A binder for this site on the redoxin domain-containing protein from Metamycoplasma has to deal with mixed chemistry. The surface is mostly loops, where aromatic and aliphatic side chains lie among charged groups and exposed backbone, so covering the greasy parts risks cutting polar neighbours off from water. All structures and binding outcomes here came from computational prediction, not experiment.

Target sequence: MCNCQNNKLITNLIDSEIINFETKAYQKNKGVFDFNINNIKNSEGKWTILFFYPANFTSLCNSEVLDLNAILSDIEKDNIQAFVASCDSVHSHFAFANSSEQNKQINLTFIDDKNSKIARSLGIYNFDNGLSYRGTFIISPEGIIKAYEIHDFKIGRDVKEDFRKAKAARYVANNNNSACSIKEVGRQ

Starting binder: PSRIHRVREELHRKIDEYYEKKERVERDGARGRASRRDEEELERMAAEIKALIKENAELFDAL

Predicted complex (target, then binder):
Amino acid sequence: MCNCQNNKLITNLIDSEIINFETKAYQKNKGVFDFNINNIKNSEGKWTILFFYPANFTSLCNSEVLDLNAILSDIEKDNIQAFVASCDSVHSHFAFANSSEQNKQINLTFIDDKNSKIARSLGIYNFDNGLSYRGTFIISPEGIIKAYEIHDFKIGRDVKEDFRKAKAARYVANNNNSACSIKEVGRQ
Amino acid sequence: PSRIHRVREELHRKIDEYYEKKERVERDGARGRASRRDEEELERMAAEIKALIKENAELFDAL
């Protein structure tokens, strides 16, 4: 079934709500657990960085995941949550996370999007190769997308910019939707 | 489907088989000990997964 209208007609995700979903996730200390929309939507004021990467066991994806993990403590101290996702099963995530001593240090939560439902809803699924593009989505506690970037498969991301986007979006929301420049976020 | 798509499907199949075996071994280990044969089989299955990744490293290194 060709769903060109759903994928090609989504020209701007800003102010759209992330879809309802139910899946599994892996995290080092929790193991495999149920993960759904209510892990993103919350009453604690936590903004979400949802970080899609193409595939487990690949060099650029591994480096990006490690880069995000390196700032995860700072992200969480700032009452923001970060999740990584790919079109891989939760068992593949476990295997990937345990594939090297370096990866065993990862504390990020890996979301199973093997059925590509989330990636397709975000317009980042490539039907020819079965992978997602490198998409990062900044999502409010109410589940609303407020900023995002999408990179081609070989163009890596700057995870510090993703963290900056989340802080900026939260600042705007908390300050009666007043505009936020990079200088205002940096002034604290 | 593309070659990386086919390789990834095979990889997922092998990973699923590994975890199905691992879960069975843990349930059947109600005697309180993992058997040596079961541990060796799980190690062999894990090695096959690593080999599949290594054999196709050119595809995976492109990402």

The binder began as two helices and a short tail. Each trial was built on, and compared with, the best design so far, called the baseline.

Trial 1 changed binder Asn56 to Phe, in the second helix, and gave a better predicted binder. The asparagine had no lasting contact, whereas the ring lay against the target's Ala55, Thr58 and Leu131, probably covering nonpolar surface that had gone unused. Binder Phe60 also reached target Pro54, although the tail lost its hold on target Thr58. Phe56 joined the baseline.

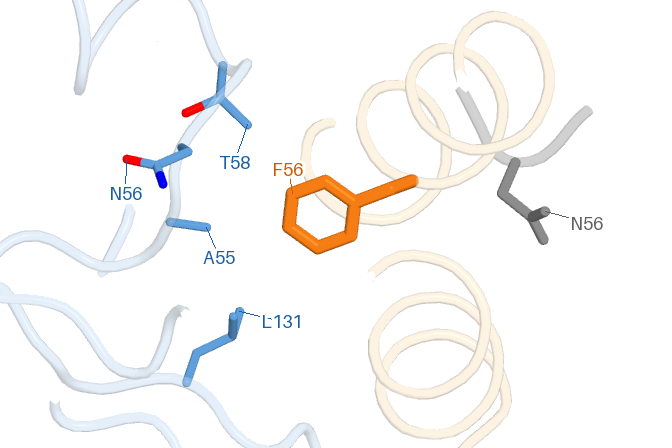
Binder Asn56 to Phe beside target Ala55, Asn56, Thr58 and Leu131, with the old side chain gray, the new one orange and the target blue. Throughout, dashed lines are the polar contacts of just the one model drawn; only those that persist from model to model count as bonds in the text.

Trial 2 combined Ile15 to Tyr, Tyr19 to Asp and Ile53 to Val, and was predicted to be severely damaging. In the first helix, position 15 lost the target's Phe57, while position 19 gave up target Phe94 and Ala95 and hydrogen-bonded to His91. Val53, in the second helix, still met Phe57. Lost nonpolar contact was a plausible cause, but no single mutation could be blamed.

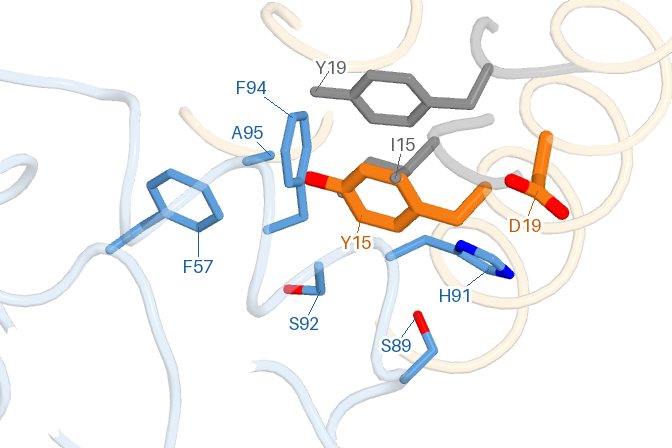
Binder Ile15 to Tyr and Tyr19 to Asp near target Phe57, His91, Phe94 and Ala95.

In trial 3, Ile15 to Gly alone made a far poorer predicted binder. Isoleucine had nestled against the target's Phe57, His91 and Ser92, and glycine held none of them. This probably left a gap in the interface, and glycine also tends to destabilize helices.

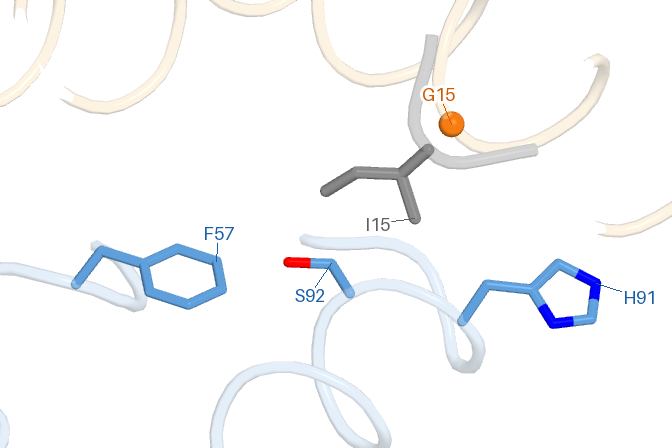
Binder Ile15 to Gly with target Phe57, His91 and Ser92.

Tyr19 to Trp, in trial 4, was predicted to be tolerated, with no real change. The larger ring kept the target's His91 and Phe94 and traded Ala95 for Val32. Either aromatic seemed able to cover this patch, and the baseline kept tyrosine.

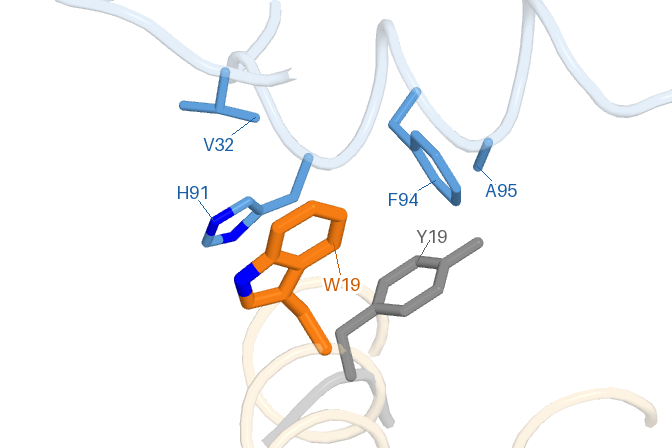
Binder Tyr19 to Trp with target Val32, His91, Phe94 and Ala95.

Trial 5 made three mutations in the second helix, Ile53 to Lys, Phe56 to Asn and Phe60 to Leu, and the predicted damage was large. Lys53 still touched the target's Phe57. Binder Asn56 replaced the ring's packing with a hydrogen bond to the backbone of the target's own Asn56, and Leu60 lost target Pro54 and Phe153 while gaining Ala55. Undoing the first trial's gain probably contributed, though the three effects were not separated.

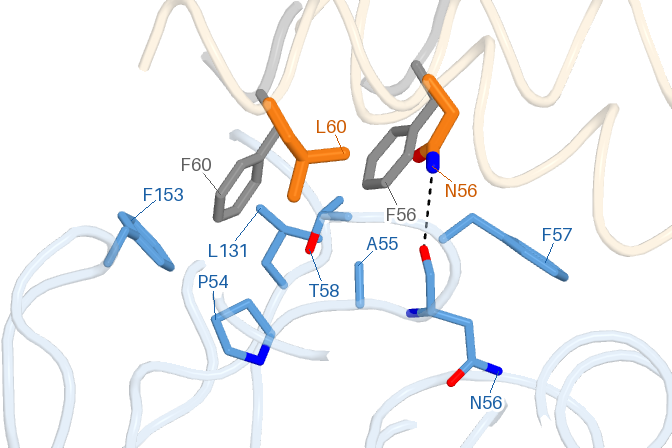
Binder Phe56 to Asn and Phe60 to Leu near target Pro54, Ala55, Thr58, Leu131 and Phe153.

Trial 6, His12 to Phe in the first helix, produced a poorer predicted binder. Histidine had hydrogen-bonded to the target's Asp88. Phenylalanine sat against Asp88, Ser92 and Lys114 but could not make that bond, so it likely crowded a carboxylate without offering it a partner.

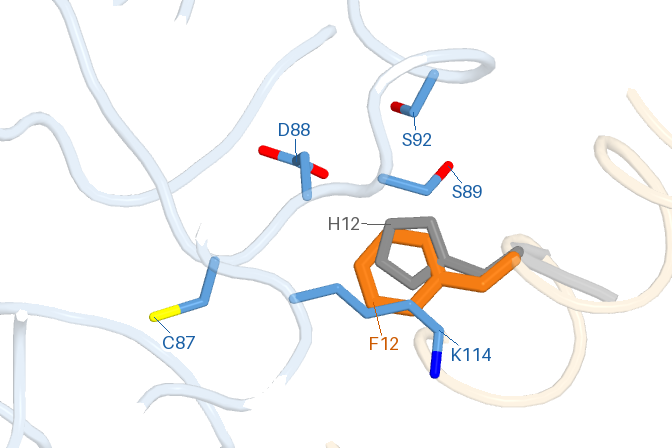
Binder His12 to Phe with target Asp88, Ser92 and Lys114.

Changing the terminal Leu63 to Asn in trial 7 was predicted to be damaging. The backbone hydrogen bond to the target's Lys154 survived, but contact with Phe153 did not, suggesting that leucine's nonpolar side chain helped anchor the tail.

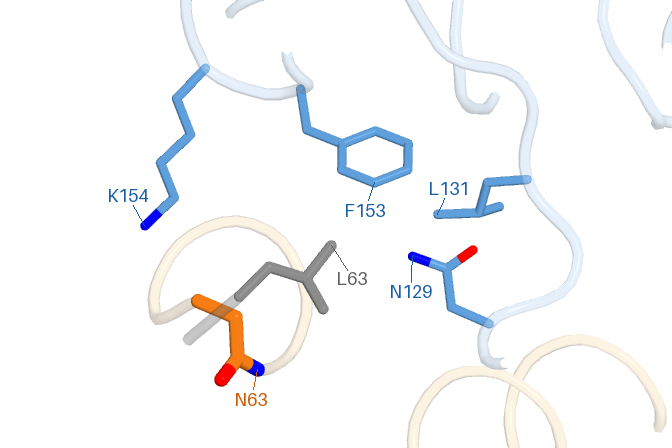
Binder Leu63 to Asn with target Phe153 and Lys154.

Trial 8 tested His12 to Asn, which was predicted to be advantageous. The amide kept the hydrogen bond to the target's Asp88 and added one to the backbone of Ser89. Nearby, binder Asp16 took over from Glu9 in a salt bridge with target Lys114. A compact polar side chain apparently fitted this spot better than either ring, and Asn12 was carried forward.

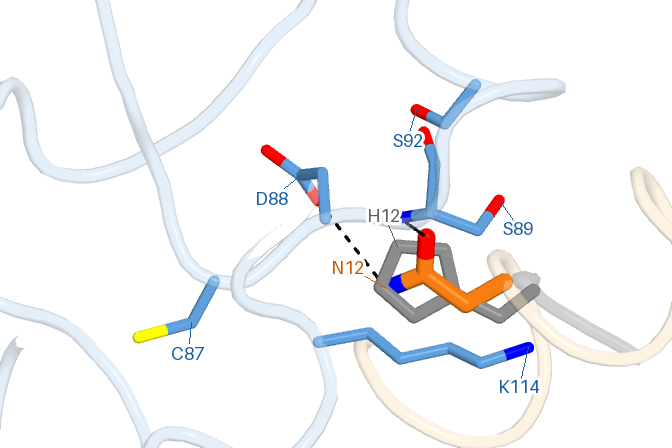
Binder His12 to Asn with target Asp88, Ser89 and Lys114.

His5 to Asn, in trial 9, left predicted binding essentially unchanged. Near the start of the first helix, histidine had bonded to the backbone of target Phe127 and touched Asn129 and Gly130, while asparagine kept only Asn129. Binder Arg8 also lost its salt bridge to target Asp88. These contacts appeared dispensable, but with no gain, His5 stayed.

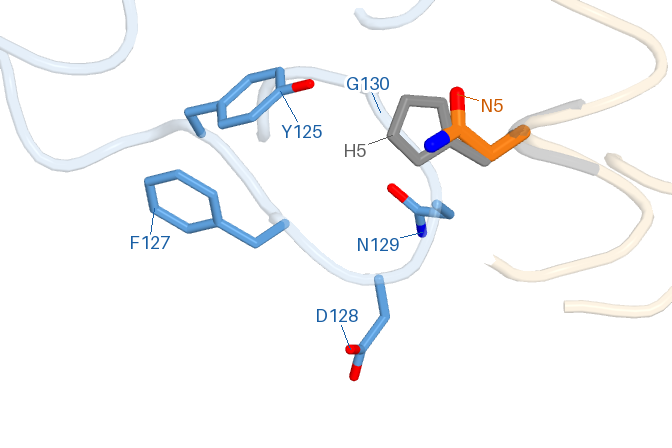
Binder His5 to Asn with target Phe127, Asn129 and Gly130.

In trial 10, Ile15 to Lys gave a much poorer predicted binder. Lysine reached the same target residues, Phe57, His91 and Ser92, so contact alone was not enough. Placing a charge in this snug spot was probably costly, and the hydrogen bonds from binder Asn12 to target Asp88 and from binder Asp16 to target His91 both disappeared.

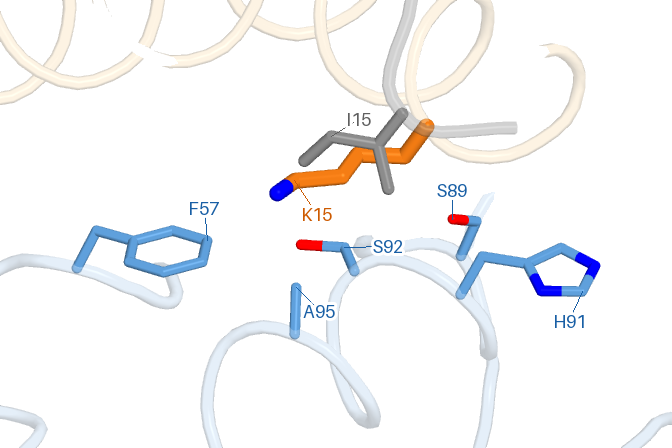
Binder Ile15 to Lys with target Phe57, His91 and Ser92.

Trial 11 brought together Ile4 to Asp, Arg8 to His and Tyr19 to Phe, a first-helix set predicted to be tolerated. Asp4 only grazed the target's Asn129. Arginine had made a salt bridge with target Asp88 and bonded to the backbone of Pro54 and Cys87, whereas His8 kept just a hydrogen bond to Asp88 and contact with Leu131. Phe19 matched tyrosine's contacts, hinting that the hydroxyl mattered little. The baseline did not change.

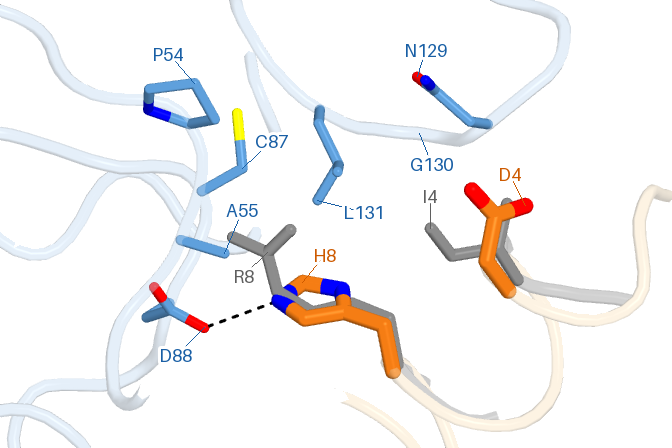
Binder Arg8 to His and Ile4 to Asp near target Cys87, Asp88, Asn129 and Leu131.

Arg8 to Gly, Ile15 to Lys and Asp61 to Ser, in trial 12, were together predicted to be very damaging. Gly8 lost all of arginine's contacts, while Ser61, late in the second helix, kept the backbone bond to the target's Lys154. Lys15 added a hydrogen bond to target Ser92, but it had already caused a large drop alone, so the cost of the other two mutations remained unclear.

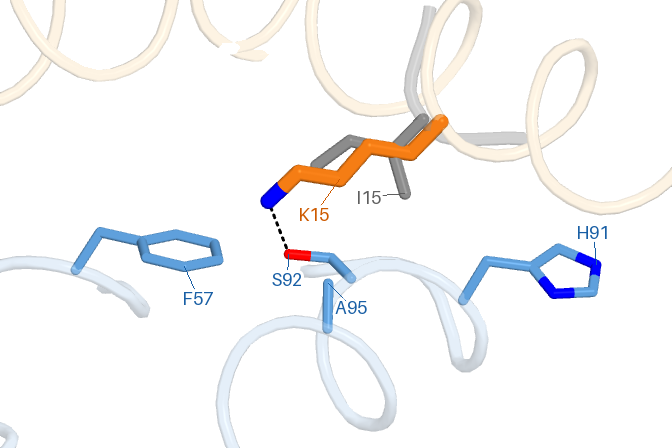
Binder Ile15 to Lys with target Phe57, His91, Ser92 and Ala95.

Trial 13 changed Ala57 to Lys in the second helix and was predicted to be neutral. Alanine had scarcely reached the target's Phe57, and lysine lay against it. The extra contact brought no evident benefit, and the mutation was not kept.

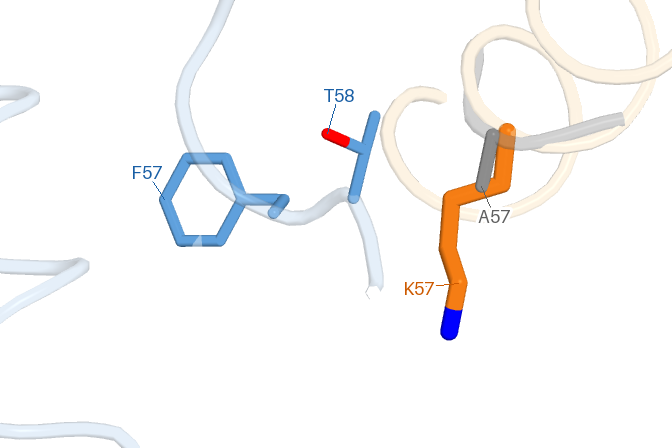
Binder Ala57 to Lys with target Phe57 and Thr58.

A poorer predicted binder came from Phe60 to Ile in trial 14. The ring had spanned the target's Pro54, Thr58, Leu131, Phe153 and Lys154, but isoleucine reached only Thr58 and Leu131. Binder Asn12 also lost its bond to target Asp88. Hydrophobicity without the ring's breadth was apparently insufficient.

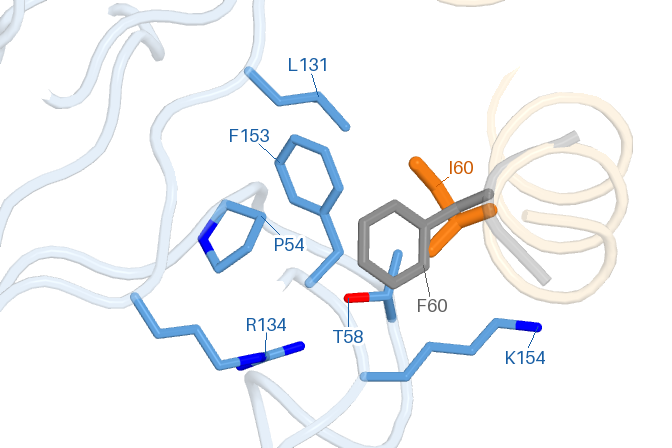
Binder Phe60 to Ile with target Pro54, Thr58, Leu131, Phe153 and Lys154.

Trial 15, Leu63 to Lys, was predicted to be damaging. The tail lost both its contact with the target's Phe153 and its backbone bond to Lys154. Like the asparagine variant, this pointed to a need for a nonpolar side chain, and repulsion between the lysines may have added to the cost.

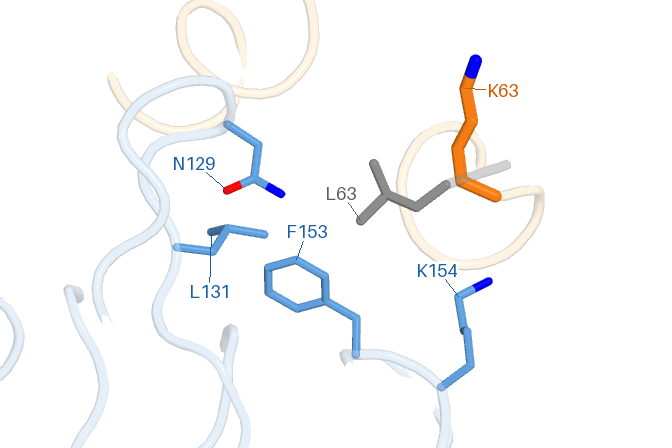
Binder Leu63 to Lys with target Phe153 and Lys154.

Trial 16 combined Arg8 to His, Glu9 to Asp and Ala57 to Gln, and yielded a better predicted binder. His8 again hydrogen-bonded to the target's Asp88 and touched Leu131, while position 9 had no stable contact before or after. Binder Gln57 gained a hydrogen bond to the backbone of target Phe57. That bond may have helped, but no variant isolated it, and all three mutations entered the baseline.

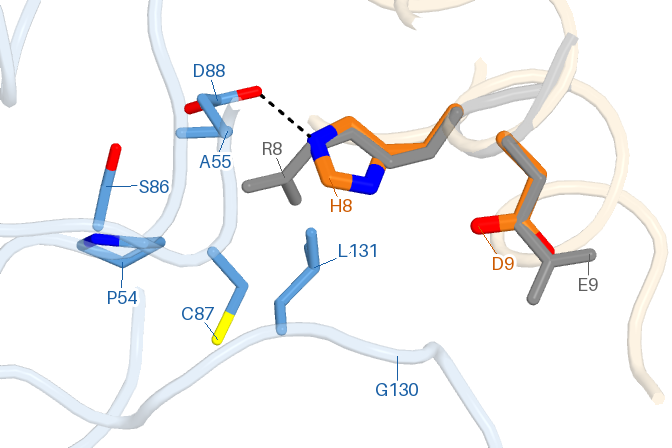
Binder Arg8 to His and Glu9 to Asp near target Cys87, Asp88 and Leu131.

In trial 17, Leu11 to Ile, Asp16 to Tyr and Ile53 to Trp made a far poorer predicted binder. In the first helix, position 11 lost its faint contact with the target's Phe57, and Tyr16 exchanged a hydrogen bond to target Ser89 for contact with His91. Trp53 still met Phe57. The added bulk may have fitted badly, but the contacts did not clearly explain so large a drop.

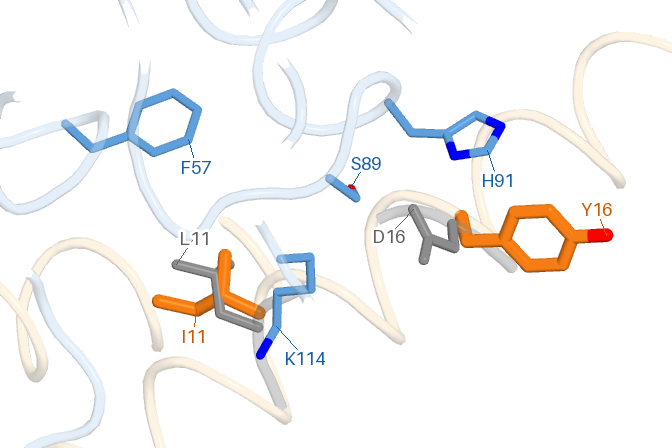
Binder Asp16 to Tyr and Leu11 to Ile near target Phe57, Ser89 and His91.

The best design was therefore that of trial 16, carrying His8, Asp9, Asn12, Phe56 and Gln57. It was a far better predicted binder than the start, with a confidently modelled interface.

Final binder: PSRIHRVHDELNRKIDEYYEKKERVERDGARGRASRRDEEELERMAAEIKALIKEFQELFDAL

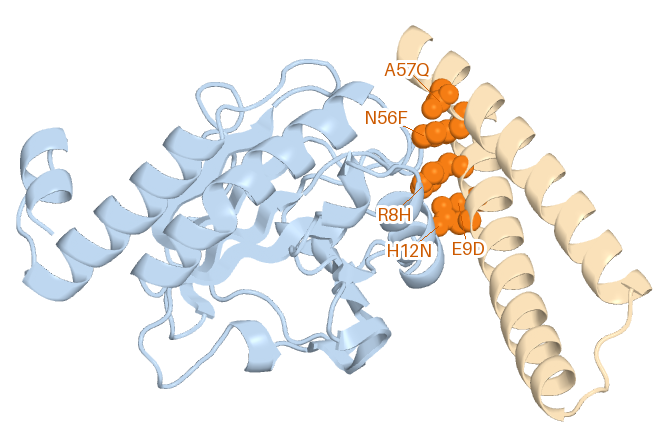
The final complex, with the target pale blue, the binder pale orange and side chains that differ from the start as orange spheres.

For this target, the predictions favored nonpolar side chains at four binder positions: Ile15 against target Phe57, His91 and Ser92; Phe56 over target Ala55, Thr58 and Leu131; Phe60 reaching from target Pro54 to Phe153; and Leu63 beside Phe153. Position 19 accepted different aromatics against target His91 and Phe94. Around target Asp88 and Ser89, they favored hydrogen bonding, most clearly from a compact Asn12, with either histidine or arginine workable at position 8. Binder positions 5 and 57 were more forgiving. They disfavored glycine or lysine at 15, phenylalanine at 12, a smaller aliphatic residue at 60, and a polar or charged side chain at 63.